# A minibinder for an HTH lysR-type domain-containing protein

The target was an HTH lysR-type domain-containing protein from Pseudomonadota.

Target sequence: MELTRLMLRLYFGDAMLGPGKVRLLEEIAREGSISAAGRAMGMSYKRAWSLVEVMNANFRAPLVESSRGGAKGGGASLTPEGEAVLAAYRRLEQKAVAAGAEEIKRIGDMIAP

Starting binder sequence: MYEPREGETPAERRRRLRRILFDVVIDDIKDIAEELANDESLSPEEKRREFISAVPQIFYEIQ

Predicted complex (target, then binder):
Amino acid sequence: MELTRLMLRLYFGDAMLGPGKVRLLEEIAREGSISAAGRAMGMSYKRAWSLVEVMNANFRAPLVESSRGGAKGGGASLTPEGEAVLAAYRRLEQKAVAAGAEEIKRIGDMIAP
Amino acid sequence: MYEPREGETPAERRRRLRRILFDVVIDDIKDIAEELANDESLSPEEKRREFISAVPQIFYEIQ
């Protein structure tokens, strides 16, 4: 059977980065707001906002920058640090799948149809 | 409630923000349970299936 998903969770002390947080970063980049990103994921606005606050506090610089209301209205985007973290996580996933391909296939050949 | 507090270390703030996140998760789970309990269009088995599907997804999303 083919691999359908690999889930990686990275722990650095009490800071954790996993697939849920990384997907939220992607959706913020795509949608341009935390609210829209939450809707795209079926996630409550409060949960999406709280996750952003946790992520921004875990890193030396924030990963997500949100604009305040006013003449331009609200919105959100990834900072350069957010872009770098997202890219690094996705490259790590790709490397893990590539490096583990033989073991993944061995396990997959043992999966019941 | 997210802003740094006077005298709060960065580590203390991160712990507080994680606590806030878990409180939000608890509220979301409670809301799902209430919505399912009140949904007369769903059978008891359909309500069970929706709940079993929704709660693990919430925990996946915060990781």

All structures and binding outcomes described here were predicted by computer, not measured.

## R13L, L17N, I20W and I58Y

The first design combined R13L, L17N, I20W and I58Y, and ranked far below the starting binder. Binder Arg13 had formed a salt bridge with target Glu53, and Leu17 had rested against the same residue; neither replacement kept a stable contact. The binder settled differently, with its Trp20 against target Arg23 and Met41 and its Tyr58 only grazing the surface. No single change could be blamed, and the starting binder remained the working design.

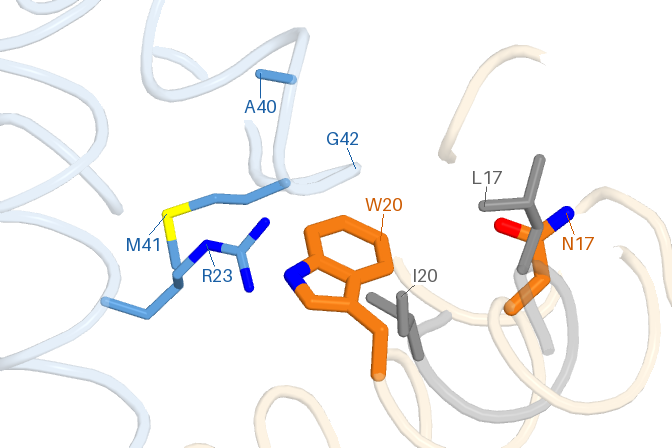
I20W and L17N near target Arg23, Ala40, Met41 and Gly42, with the old binder laid onto the new pose, old side chains gray, new ones orange and target residues blue. In every panel, a dashed line is a polar contact in that particular model; the text goes by what most predictions agree on, which may be fewer bonds.

## V24I

V24I left predicted binding essentially unchanged. In the binder's first helix, isoleucine lay against target Lys46 and Arg47 just as valine had. The extra methylene found no new partner, and valine stayed.

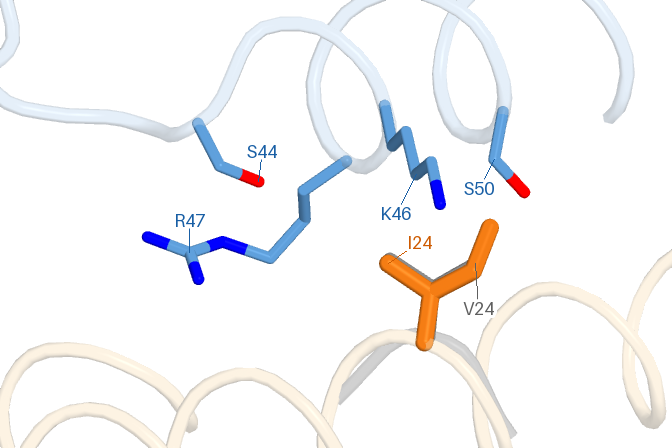
V24I beside target Ser44, Lys46, Arg47 and Ser50.

## E35R

With E35R, predicted binding was stronger. Neither glutamate nor arginine at this first-helix position made lasting contact with the target, so the contacts did not explain the gain. The change entered the working design.

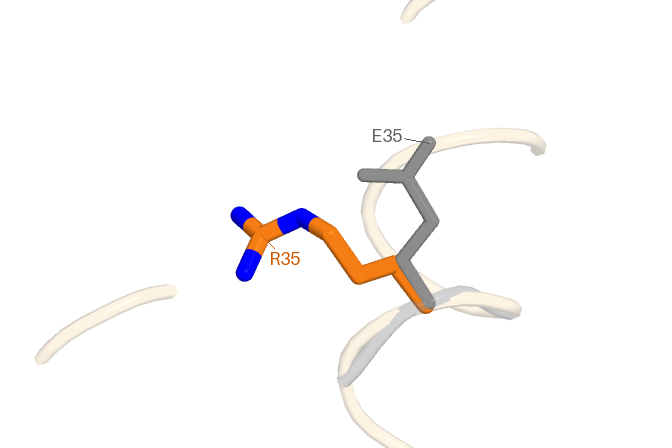
E35R, with no target residue close enough to be drawn.

## I62L

The I62L design ranked lower than the working design. Ile62, in the binder's second helix, had touched target Arg47 and Leu51 while its backbone hydrogen-bonded to Lys21. Leucine kept the latter two partners but lost Arg47, and the salt bridge from binder Arg14 to target Asp14 also disappeared. Isoleucine branches nearer the backbone, which may have suited this site better, and it was retained.

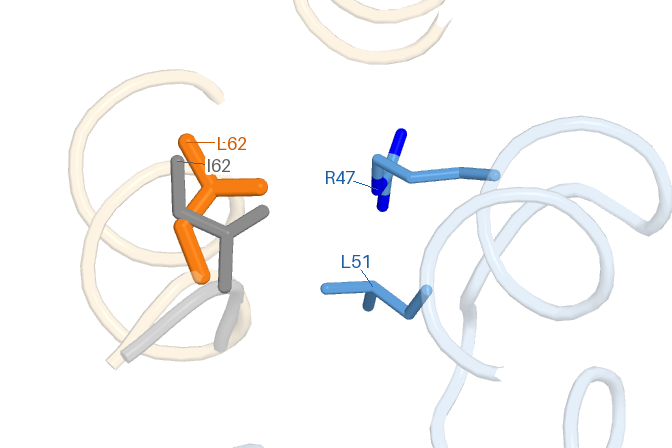
I62L beside target Arg47 and Leu51.

## Y2F, R14Y, L17D and Q63D

Together, Y2F, R14Y, L17D and Q63D made predicted binding much weaker. Binder Asp17 placed a negative charge close to target Glu53, a plausible source of repulsion. Binder Phe2 lost tyrosine's contact with target Ser50, and neither position 14 nor Arg18 of the binder formed a salt bridge with target Asp14 any longer. New interactions, including a salt bridge from binder Asp63 to target Arg9, evidently did not compensate. The individual effects could not be separated, and all four changes were dropped.

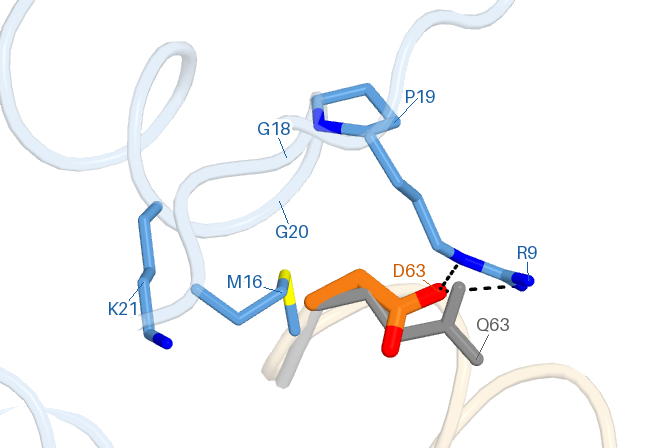
Q63D among target Arg9, Met16, Gly18, Pro19, Gly20 and Lys21.

## L21F

L21F ranked far lower than the working design. Binder Leu21 had nestled against Ser50, Leu51 and Val54 on a target helix; phenylalanine gave up Val54 and reached Arg47. Elsewhere, binder Ile62 lost target Lys21 and Leu51, and binder Arg14 lost its salt bridge. The rigid ring probably fitted poorly enough to disturb other parts of the interface, and leucine was kept.

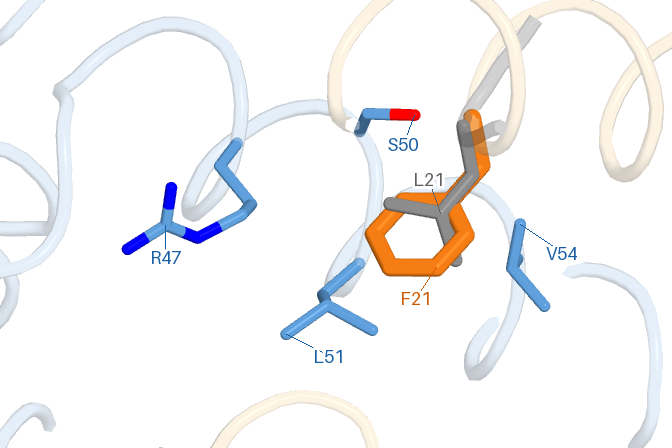
L21F against target Arg47, Ser50, Leu51 and Val54.

## Q63K

Predicted binding was weaker with Q63K. The binder's terminal glutamine had hydrogen-bonded to target Arg9 and made backbone hydrogen bonds with Gly20 and Lys21. Lysine still touched Arg9 and Met16 but lost those bonds, and binder Arg14 again lost its salt bridge. A positive charge beside target Arg9 and Lys21 was probably unfavorable. Glutamine stayed.

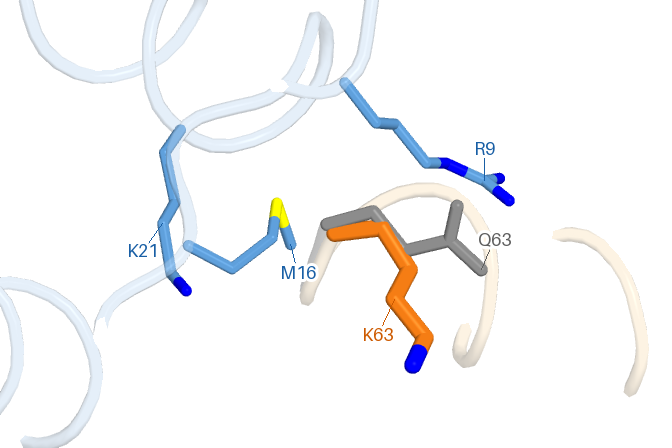
Q63K near target Arg9, Met16 and Lys21.

## R13Y, R14P, L21W and I62G

A design carrying R13Y, R14P, L21W and I62G ranked much lower. It could not be placed reliably on the target, so its contacts were unknown. The changes removed salt-bridging arginines, put proline into a helix, enlarged residue 21 and stripped the side chain from residue 62. Any of these could have contributed, and none was kept.

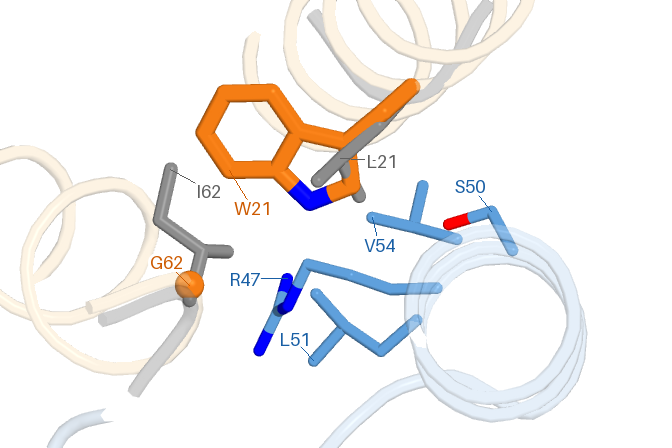
L21W and I62G, shown with target Arg47, Ser50, Leu51 and Val54.

## R18N

R18N made no appreciable difference to the ranking. Binder Arg18 had formed a salt bridge with target Asp14, whereas asparagine only brushed Val54. The bridges from binder Arg13 and Arg14 vanished too, suggesting that these charge pairs contributed little overall. The working design kept arginine.

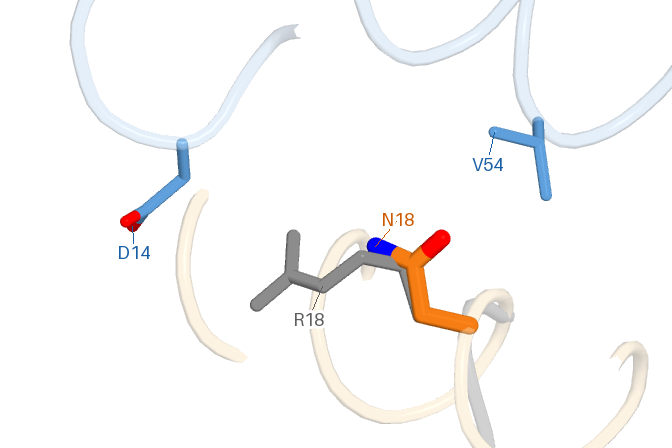
R18N near target Asp14 and Val54.

## E61Q

E61Q ranked higher than the working design. Glu61, in the binder's second helix, had lain against target Met43 and formed a salt bridge with Arg47. Glutamine kept Met43, hydrogen-bonded to Arg47 and added a hydrogen bond to the backbone of Met41. An amide can donate as well as accept hydrogen bonds, which probably suited this site better than a carboxylate. The change was carried forward.

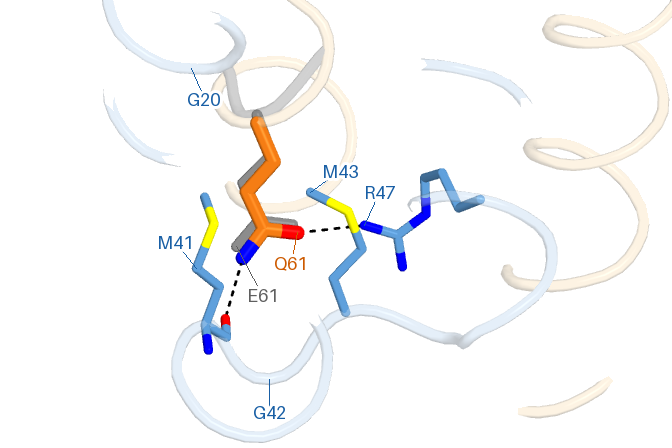
E61Q among target Gly20, Met41, Gly42, Met43 and Arg47.

## Q61A

Predicted binding became much weaker with Q61A. Alanine lost the hydrogen bonds to target Met41 and Arg47 and made only glancing contacts, including one with Met43. Taken with the glutamate result, this suggested that the site needed both reach and a polar tip. Binder Gln61 remained.

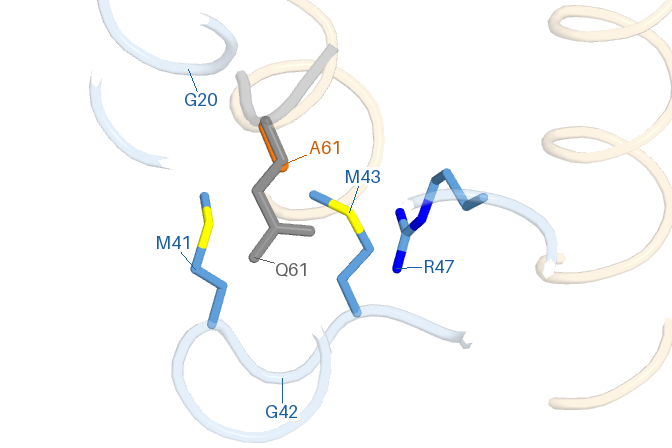
Q61A among target Gly20, Met41, Gly42, Met43 and Arg47.

## R18H

The R18H design ranked about level with the working design. Histidine exchanged the salt bridge with target Asp14 for contact with Val54. As with asparagine, the binder's position 18 appeared tolerant, and arginine was left in place.

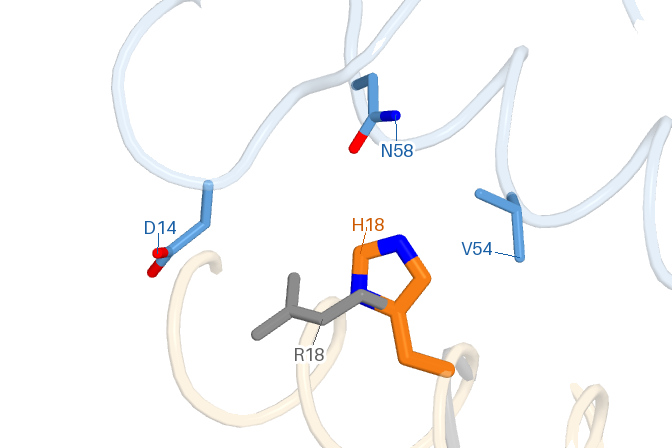
R18H near target Asp14, Val54 and Asn58.

## L17Y

L17Y gave weaker predicted binding. Binder Leu17 had touched target Glu53, and tyrosine extended this contact to Val54 and Ala57. Nearby contacts shifted, with binder Met1 gaining target Glu53, Arg14 gaining Asn58 and Tyr2 losing Ser50. The broader contact did not account for the decline, although the ring may have crowded its neighbors. Leucine was retained.

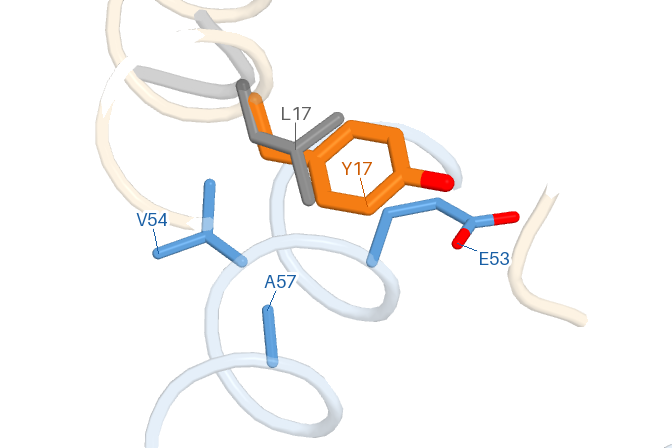
L17Y against target Glu53, Val54 and Ala57.

## R14E, R18W, D28K and I58R

The combination of R14E, R18W, D28K and I58R ranked far lower. No dependable binding arrangement emerged. In the earlier arrangement, binder Glu14 would have faced target Asp14, while binder Lys28 and Arg58 would have faced target Arg47. Repulsion between like charges was therefore a plausible cause, though no change was tested alone. The set was discarded.

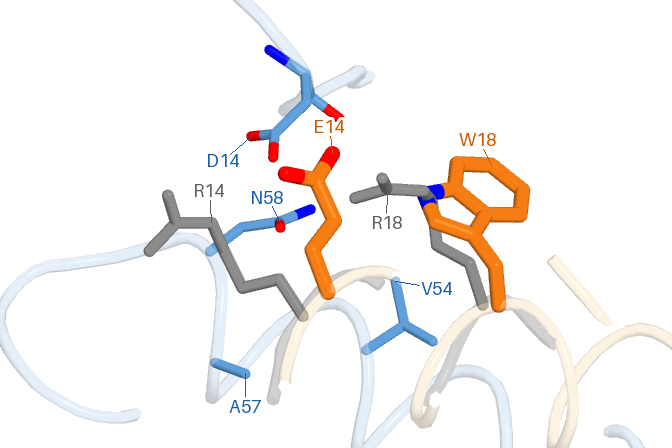
R14E and R18W near target Asp14, Val54, Ala57 and Asn58, with the variant laid onto the earlier design's pose.

## T9S, F22M, V24I and I26A

Predicted binding was stronger when T9S, F22M, V24I and I26A were made together. Of these binder positions, only 24 consistently touched the target, still at Lys46 and Arg47, and V24I alone had been neutral earlier. Binder Arg14 gained target Asn58, while Leu21 lost Leu51 and Gln63 lost its backbone bond to Gly20. These shifts offered no clear explanation, and all four changes joined the working design without individual credit.

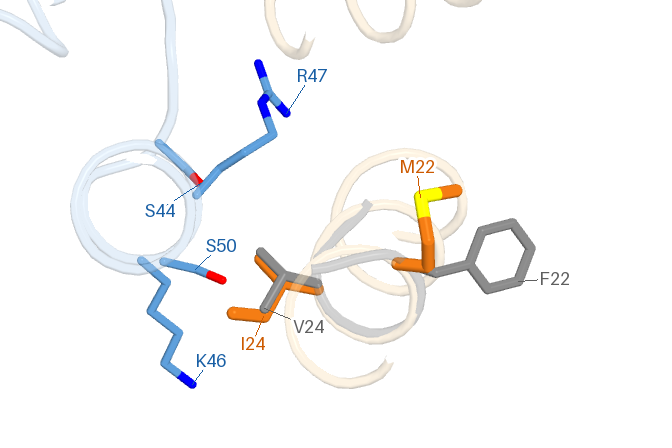
V24I and F22M, shown with target Ser44, Lys46, Arg47 and Ser50.

## E6A

With E6A, the design ranked lower. Neither residue at this binder loop position held a contact with the target, and binder Leu21 regained target Leu51. The contacts left the decline unexplained, and glutamate was kept.

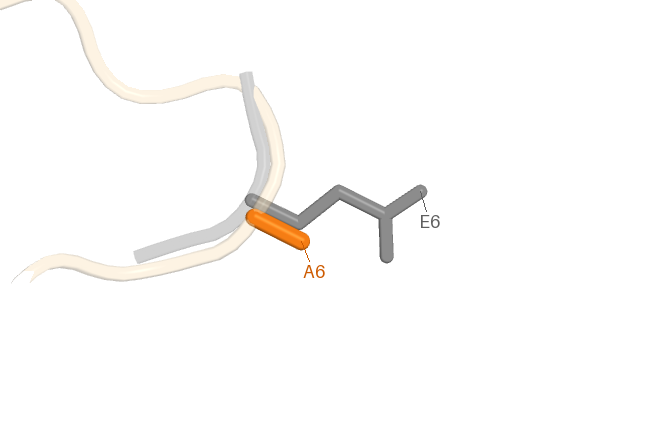
E6A, with no target residue near enough to be shown.

## The final design

The best design carried T9S, F22M, V24I, I26A, E35R and E61Q. It ranked far above the starting binder, and its interface was predicted with confidence.

Final binder sequence: MYEPREGESPAERRRRLRRILMDIVADDIKDIAERLANDESLSPEEKRREFISAVPQIFYQIQ

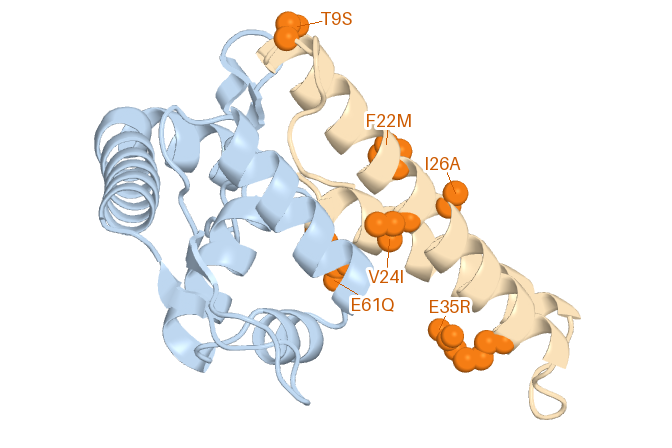
The whole final complex, with the target pale blue, the binder pale orange and side chains that differ from the start as orange spheres.

## What the predictions favored

At the binder's C-terminal end, the predictions favored Gln61 bridging target Met41 and Arg47, a β-branched Ile62 against target Arg47 and Leu51, and Gln63 over lysine beside target Arg9. Along the first helix, they favored leucine at 17 and 21, facing target Glu53 and Val54, while position 24 accepted valine or isoleucine.

Binder Asp28 and Ile58 at target Arg47, Tyr2 at Trp49, Arg14 at Asp14 and Tyr60 at Pro19 completed the interface, although none was changed alone. Position 18 tolerated the loss of its charge, whereas some positions outside the interface mattered for reasons that remained unclear.

The predictions disfavored aromatic rings at binder positions 17 and 21 and a short side chain at 61. With less certainty, they also argued against positive charges facing target Arg9 or Arg47 and negative charges facing target Asp14 or Glu53.